Mutating a minibinder against a sensor of ECF-type sigma factor

The target is a sensor of ECF-type sigma factor from Bacteroidota.

Target sequence: MRQLIAILTLGLLIFTQTQANAQRNDDEEDRWERYRTEKVAFFTTNLDFTPEEAQKFWPVYNQMEKEMGEFQQKRHELEDKVRNVDENLSNKELIKLTREHVALGKTEAEVREKYNEKFLEILPPLKVIKLYKMEYEFRIYMFRKYRDRNRGNNND

Starting binder sequence: MNKLTEEDYKDFKFFLKQFIDFLRQQFIPDDDDDDDDDDDDDLYERLKSALIEMAQILKDYEERKKKQ

Predicted starting complex, target first:
Amino acid sequence: MRQLIAILTLGLLIFTQTQANAQRNDDEEDRWERYRTEKVAFFTTNLDFTPEEAQKFWPVYNQMEKEMGEFQQKRHELEDKVRNVDENLSNKELIKLTREHVALGKTEAEVREKYNEKFLEILPPLKVIKLYKMEYEFRIYMFRKYRDRNRGNNND
Amino acid sequence: MNKLTEEDYKDFKFFLKQFIDFLRQQFIPDDDDDDDDDDDDDLYERLKSALIEMAQILKDYEERKKKQ
């Protein structure tokens, strides 16, 4: 019943993700799959998704993560250029760098605003607010799991 | 006592990368203001504390690996 829907949702996520991954390392792909499996379970439980909500939410969320990942790559590249700026660059090039730097924040905000509106089409507003909290809670949850494996569990 | 395996280390580095990338996407005020903000300091501070602890765990593992 609900378990079947969770399995189907997980299968969908795996298929949609596979094309976006660089197939360079099977171990890395397995880690991505496990990470996303944990996230799906965590969000579904803590946001109390209905089956309809889950079916509509996850494709949109995965697309958001893809767009944010592409943006993060561009941010890293630009931040490196700014950190290691060649002082011999022309004024035209320096002006361009300043404009690109300022535009990072605007572009990120526009992407986040777009997906906020898409989530509001799928979820009640309270669940959208809770989604933003669950982003933090999930990372803390995963850290706790990995820390507990590292400590050996039978601590004094 | 369980020792961190090479696979656990790889998992931990992978997760740390996801964690750092998430933090970079968040708006984090430069001036950390303690002045009577909401009592909900725990999410951001919990996240920061987790990051510091993760970094220490990786450092300890790498030191042990070098001694072998």
């Amino acid at each position: 019943m609900r378990q079947l829907i969770a399995i189907l949702t997980l299968g969908l996520l795996i298929f949609t993700q596979t094309q976006a991954n660089a197939q360079r390392n099977d171990d890395e792909e397995d880690r991505w799959e496990r990470y996303r499996t944990e996230k799906v379970a965590f969000f579904t439980t803590n946001l109390d998704f209905t089956p309809e909500e889950a079916q509509k939410f996850w494709p949109v969320y995965n697309q958001m993560e893809k767009e944010m990942g592409e943006f993060q790559q561009k941010r890293h590249e630009l931040e490196d250029k700014v950190r290691n700026v060649d002082e011999n660059l022309s004024n035209k090039e320096l002006i361009k760098l300043t404009r690109e730097h300022v535009a990072l924040g605007k572009t990120e905000a526009e992407v986040r605003e777009k997906y906020n509106e898409k989530f509001l089409e799928i979820l009640p507003p309270l669940k959208v607010i809770k989604l933003y909290k669950m982003e933090y809670e999930f990372r803390i949850y995963m850290f706790r799991k990995y820390r507990d494996r590292n400590r050996g569990n039978n601590n004094d | 006592m369980n020792k961190l395996t090479e696979e656990d280390y790889k998992d931990f580095k992978f997760f740390l990368k996801q964690f750092i990338d998430f933090l970079r996407q968040q708006f984090i005020p430069d001036d950390d203001d303690d002045d009577d903000d909401d009592d909900d300091d725990d999410l951001y501070e919990r996240l920061k504390s987790a990051l510091i602890e993760m970094a220490q765990i990786l450092k300890d593992y790498e030191e042990r690996k070098k001694k072998q």

Every structure and change in binding described here is computed, not measured.

Round 1. Binder E53 sits in helix 2, its contacts unknown because the starting design cannot be placed reliably on the target. Could E53W give the binder a tighter hold? Result: No, a looser hold is predicted, and the starting design stays. The placement remains uncertain, so contacts cannot explain the loss.

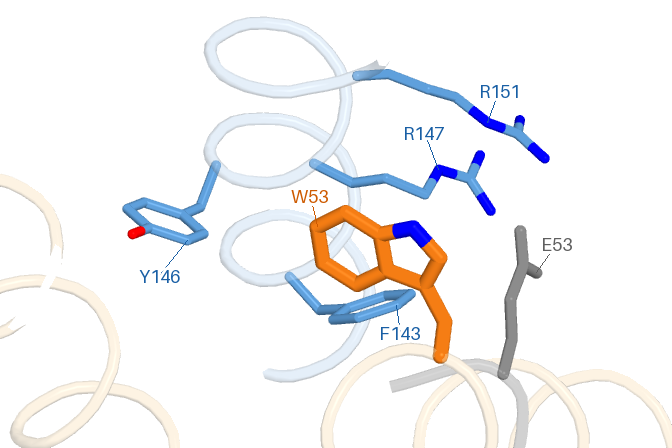
E53W, with the old side chain in gray, the new one in orange, and target F143, Y146, R147 and R151 in blue. Throughout, dashed lines are the polar contacts of just the one model drawn; the text goes by what most predictions agree on, which may be fewer bonds.

Round 2. Binder N2 lies in the opening loop, also without known partners. If we make N2L, do we lose affinity? Result: No, predicted affinity is about the same. The binder still has no settled position, and the mutation is not kept.

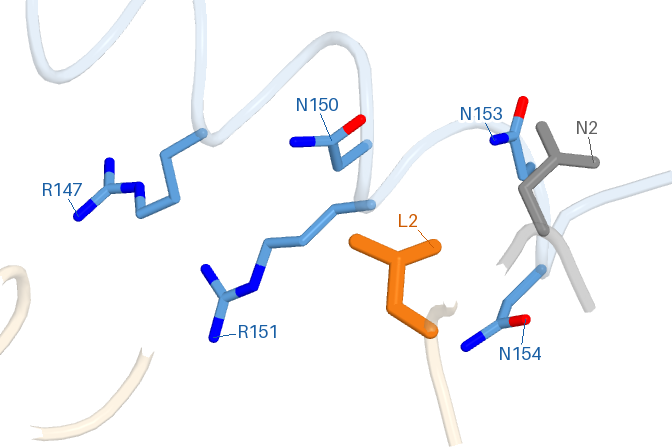
N2L near target R147, N150 and R151, with the old binder laid onto the new pose.

Round 3. Binder Q18, in helix 1, likewise has no dependable contacts. Does Q18D weaken or strengthen binding? Result: It greatly strengthens predicted binding and is carried forward. The binder now takes a well-defined position, with D18 forming a salt bridge to target R139 while hydrogen-bonding to and resting against target Y35. The new negative charge probably anchors helix 1 at the arginine in a way neutral glutamine cannot.

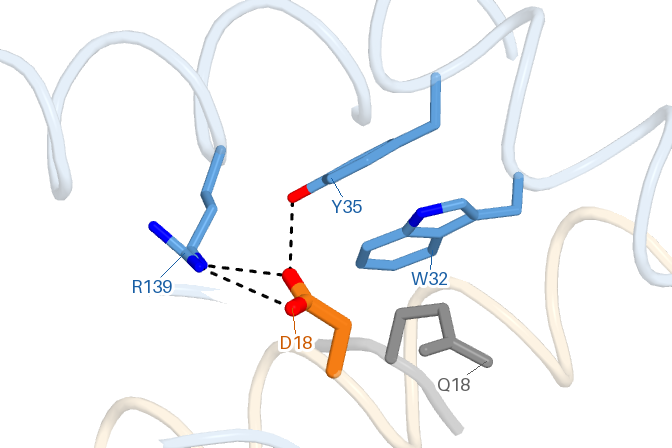
Q18D with target W32, Y35 and R139.

Round 4. Binder A50, in helix 2, rests against target F143. Can A50L be regarded as beneficial for engaging the target? Result: No, it is predicted to be detrimental, so alanine stays. Leucine reaches target I140 as well as F143, and some contacts appear elsewhere, but binder F19 leaves F143 and binder L43 leaves target K133 and E137. The added bulk may shift how the helices sit.

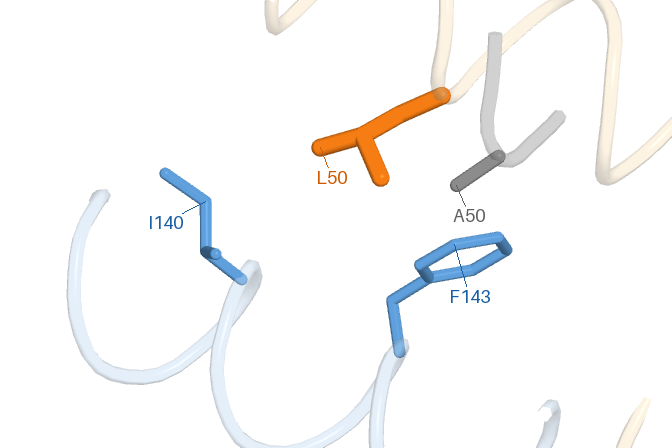
A50L with target I140 and F143.

Round 5. In binder helix 1, K13 grazes target T18, D18 holds target Y35 and R139, and R24 lies against target R75 and pairs with target E79. Is K13Y/D18R/R24A a gain, a loss or neutral for binding? Result: A large predicted loss, and all three are dropped. The binder no longer has a reliable placement. Putting a positive charge opposite target R139 is a likely cause, though no mutation is tested alone.

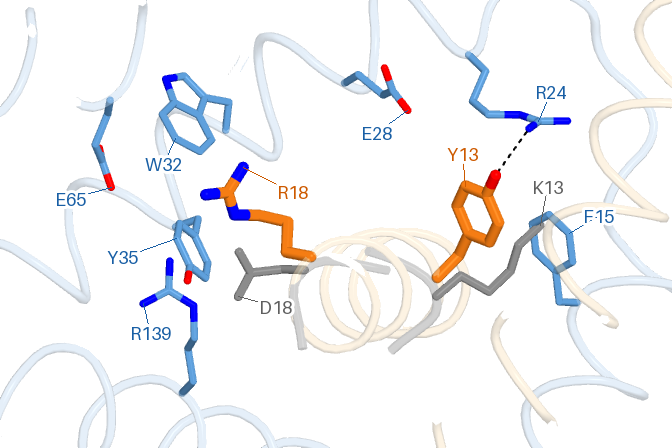
D18R and K13Y, with target residues including F15, W32, Y35 and R139.

Round 6. Binder R46, in helix 2, forms a salt bridge with target E137 and touches target I140, but sits near the similarly charged target R144. Could R46K tighten the hold? Result: No, the modelled hold is looser, and the mutation is discarded. Lysine loses both the salt bridge and the packing while staying near R144, so it appears to keep the repulsion without the compensation.

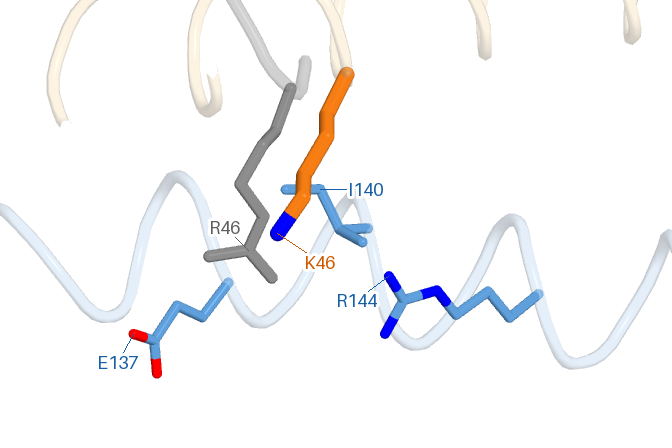
R46K with target E137, I140 and R144.

Round 7. Binder Q26, in the loop after helix 1, leans on target Y136 and hydrogen-bonds to it. If we make Q26K, do we lose affinity? Result: Yes, predicted affinity falls sharply, and glutamine stays. The complex becomes too uncertain to read contacts from. Lysine may be a poor partner for Y136, or its charge may be unwelcome near target R112.

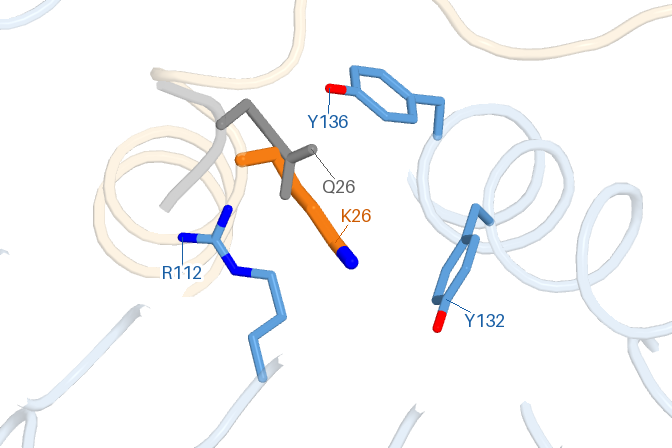
Q26K with target R112, Y132 and Y136.

Round 8. Binder F15, in helix 1, contacts target Y35, M142 and Y146. Does F15L weaken or strengthen binding? Result: It strengthens predicted binding and joins the best design so far. Leucine keeps M142 and Y146 and trades Y35 for target F143. Some contacts vanish elsewhere, including a hydrogen bond from binder D21 to target H76, but the smaller, branched side chain may fit this hydrophobic patch more comfortably than a flat ring.

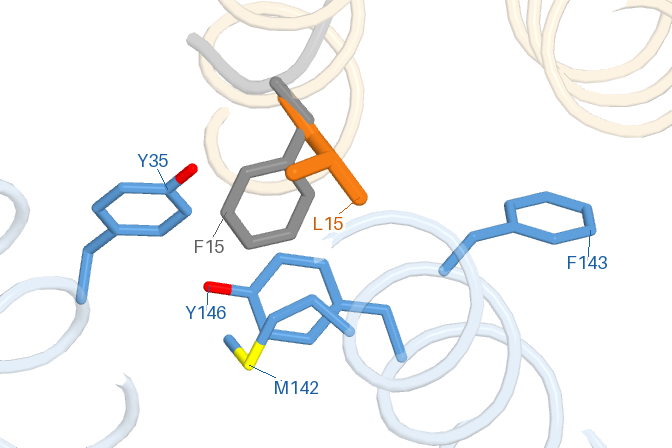
F15L with target Y35, M142, F143 and Y146.

Round 9. Binder A50 still touches target F143, now shared with binder L15. Can A50L be regarded as beneficial in this setting? Result: No, it is predicted to be strongly detrimental and is rejected. Leucine again adds target I140, but binder L15 moves from F143 to target Y35, binder L43 leaves target E137, and binder D8 loses its salt bridge to target R149. Crowding around F143 plausibly outweighs the added contacts.

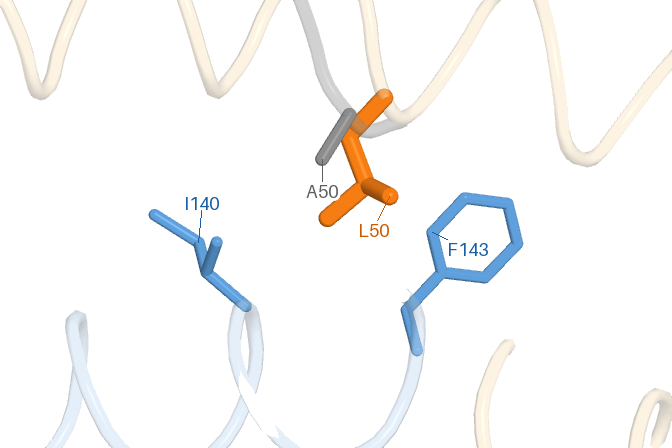
A50L beside target I140 and F143.

Round 10. Binder K3, in the opening loop, brushes target N150 and N154. In helix 2, binder R46 contacts target E137 and I140 near target R144, while binder L58 has no consistent partner. Is K3P/R46Q/L58I a gain, a loss or neutral? Result: A predicted gain, and all three are kept. Q46 gives up the E137 salt bridge, retains I140 and hydrogen-bonds to R144, and binder L47 now also reaches I140. P3 only skims N150, and I58 makes no lasting target contact. Replacing repulsion with a hydrogen bond is a plausible explanation, but the three effects cannot be separated.

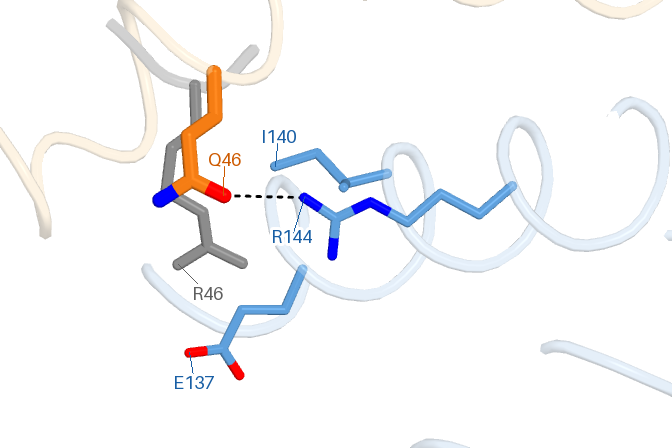
R46Q with target E137, I140 and R144.

Round 11. Binder Y44, in helix 2, lies against target Y136. Could Y44P give a tighter hold? Result: No, the predicted hold stays similar, and tyrosine remains. Proline also touches Y136, suggesting that the aromatic ring is dispensable. Its place near the start of the helix may explain why proline is tolerated.

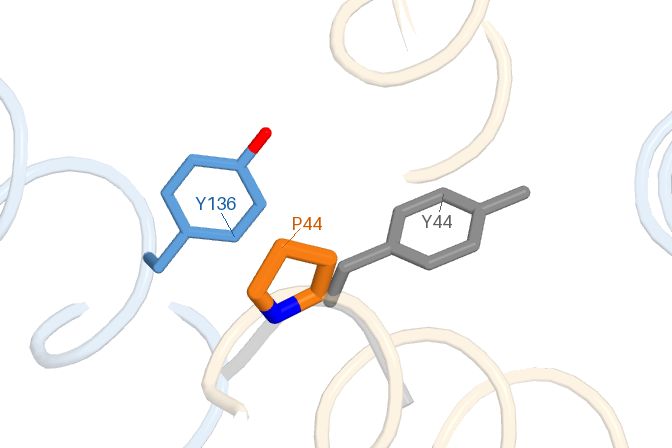
Y44P with target Y136.

Round 12. Binder M54, in helix 2, presses against target F143. If we make M54F, do we lose affinity? Result: Yes, computed affinity falls steeply, so methionine stays. Phenylalanine still meets F143, and binder F19 gains that contact, but binder F12, L15 and I57 all lose it. The rigid ring seems to disrupt a cluster that flexible methionine accommodates.

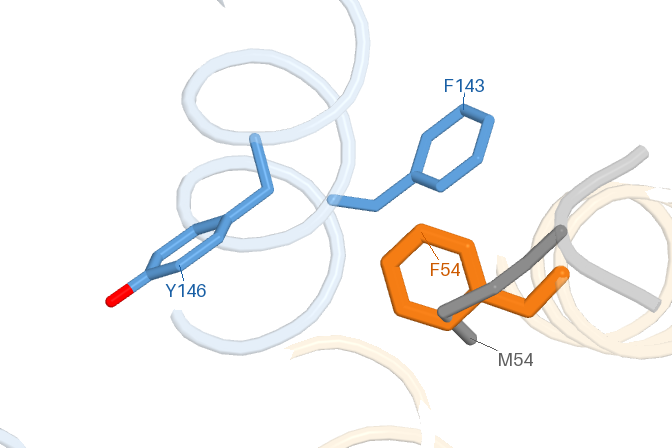
M54F with target F143 and Y146.

Round 13. Binder L23, in helix 1, has no persistent target contact. Does L23Y weaken or strengthen binding? Result: Neither; predicted binding is steady, and the mutation is not adopted. Tyrosine finds no regular partner either, which probably explains the lack of effect, although binder D21 and L47 lose contacts with target Q72 and R139, respectively.

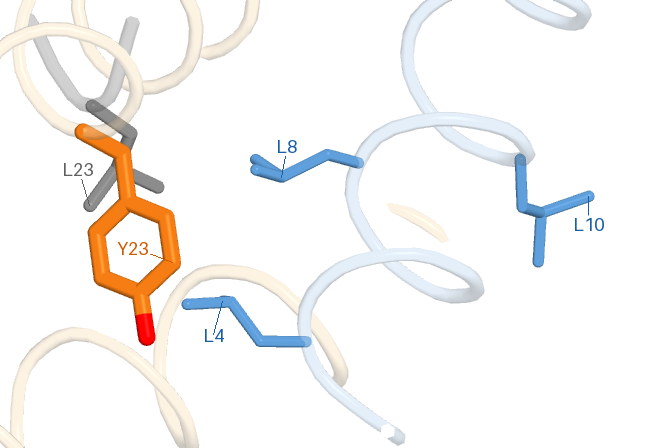
L23Y with target L4, L8 and L10.

Round 14. Binder R24, in helix 1, forms a salt bridge with target E79. Can R24Y be regarded as beneficial? Result: No, it is predicted to be inconsequential, and arginine stays. Tyrosine touches target L8 instead, while binder Q25 loses contact with target E108. Either the salt bridge contributes little or the new packing offsets its loss.

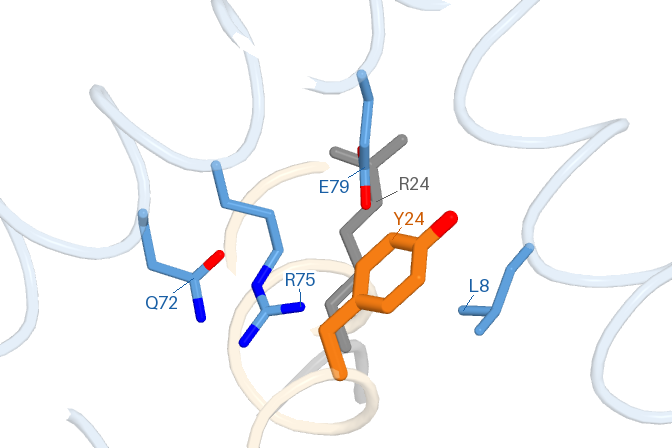
R24Y with target L8, Q72, R75 and E79.

Round 15. Binder D8 in helix 1 pairs with target R149, binder Q26 in the loop touches target Y136, and binder M54 meets target F143. Is D8E/Q26R/M54F a gain, a loss or neutral? Result: A predicted loss, and none is kept. E8 exchanges the salt bridge for a hydrogen bond and packing with target N150, which binder M1 and N2 also reach. R26 keeps Y136 but approaches the positive target R112. F54 touches F143 while binder F12 and L15 again lose it. M54F is the likely cause, and since it does more harm alone, the other two together may partly compensate.

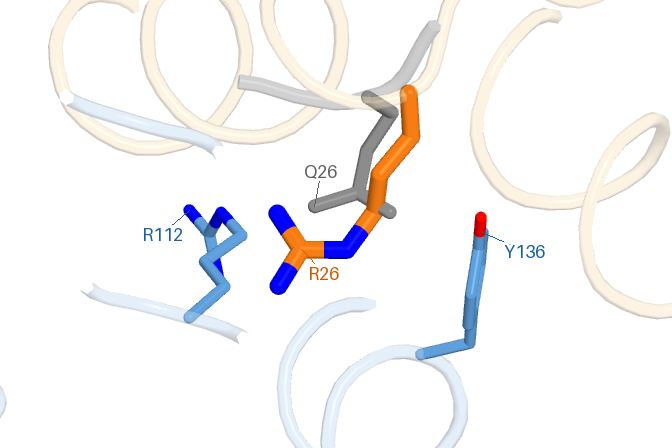
Q26R with target R112 and Y136.

Round 16. Binder Q25, at the end of helix 1, contacts target M68 and E108 and has a backbone hydrogen bond with target R112. Could Q25E tighten the hold? Result: No, the modelled hold is similar, and glutamine is retained. Glutamate preserves those contacts and adds packing and a hydrogen bond with target Q72, but its negative charge near E108 may cancel the benefit.

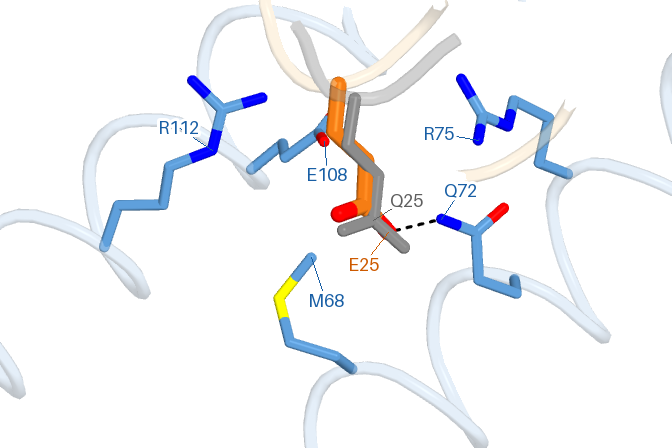
Q25E with target M68, Q72, E108 and R112.

Round 17. Binder L43, in helix 2, sits against target K133, Y136 and E137. If we make L43Q, do we lose affinity? Result: No, predicted affinity is maintained, but without a gain leucine stays. Glutamine keeps K133 and Y136 and hydrogen-bonds to E137. That bond may balance losses nearby, where binder Q46 and L47 leave target I140 and Q46 loses its bond to target R144.

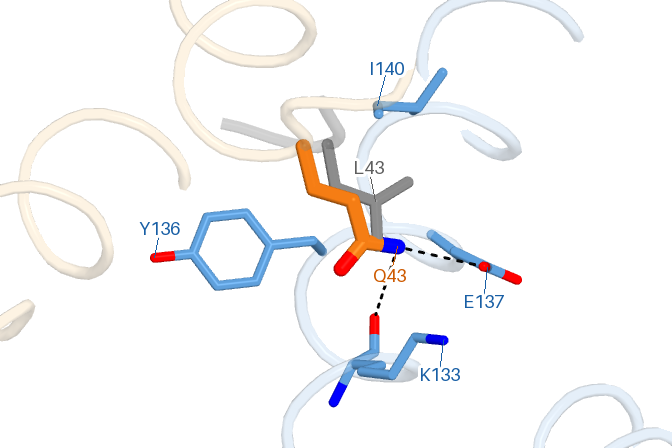
L43Q with target K133, Y136, E137 and I140.

Round 18. Binder F27, in the loop between the helices, only grazes target R112. Does F27Q weaken or strengthen binding? Result: Neither; computed binding holds steady, and the mutation is left out. Glutamine has no stable target contact, suggesting that this position adds little to the interface.

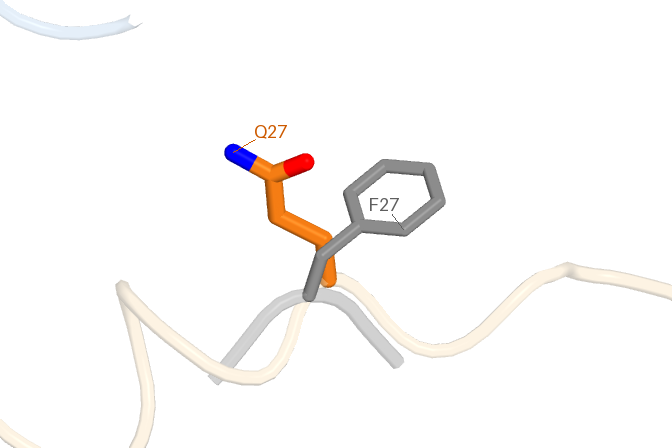
F27Q, with no target residue close enough to be drawn.

Round 19. Binder Q26 rests on target Y136 from the same loop. Can Q26D be regarded as beneficial? Result: No, it is inconsequential in the prediction and is not kept. Aspartate replaces the packing with a hydrogen bond to Y136, apparently an even trade.

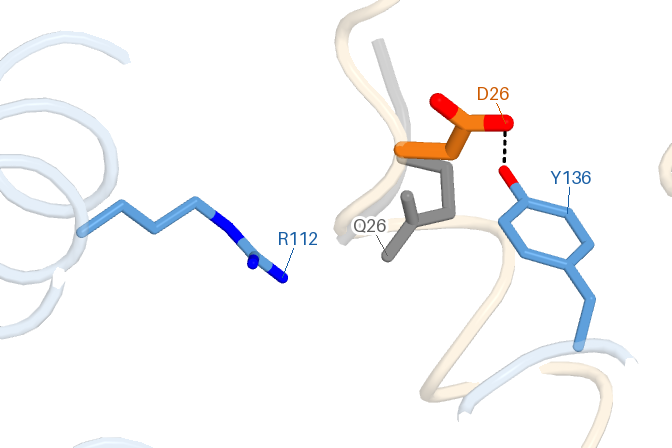
Q26D with target R112 and Y136.

The best design overall carries K3P/F15L/Q18D/R46Q/L58I and is predicted to bind far better than the start, with a confidently modelled interface.

Final binder sequence: MNPLTEEDYKDFKFLLKDFIDFLRQQFIPDDDDDDDDDDDDDLYEQLKSALIEMAQIIKDYEERKKKQ

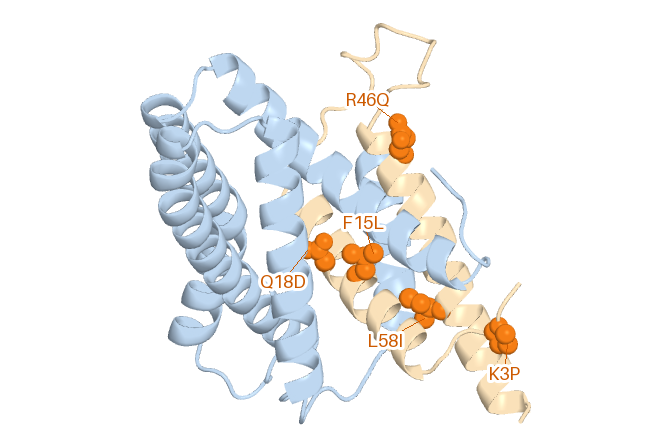
The final complex, with the target in pale blue, the binder in pale orange and the mutated side chains as orange spheres.

What does this target want from a binder? The predictions most clearly favor aspartate at binder position 18, facing target R139 and Y35. Further salt bridges accompany it, linking binder E7, D8, K10 and D11 to the target's D27, R31 and R149, and binder E53 to target R147 and R151.

They also favor a closely fitted hydrophobic cluster around target F143, made of binder F12, L15, A50, M54 and I57. Leucine is preferred to phenylalanine at 15, with small alanine at 50 and flexible methionine at 54. Beside this cluster, binder F14 covers target W32 and Y35, and binder F22 and L47 cover target Y136 and R139. Neutral glutamine at 46 appears to suit target R144, though it is tested only alongside other mutations.

The predictions argue against extra bulk at binder positions 50 and 54, lysine at 26 or 46, and probably a positive charge at 18. Tryptophan at 53 is also disfavored, though tried only in the starting design. Positions 23, 24, 25, 27, 43 and 44 tolerate the single mutations tried, as 26 does aspartate, without a predicted gain.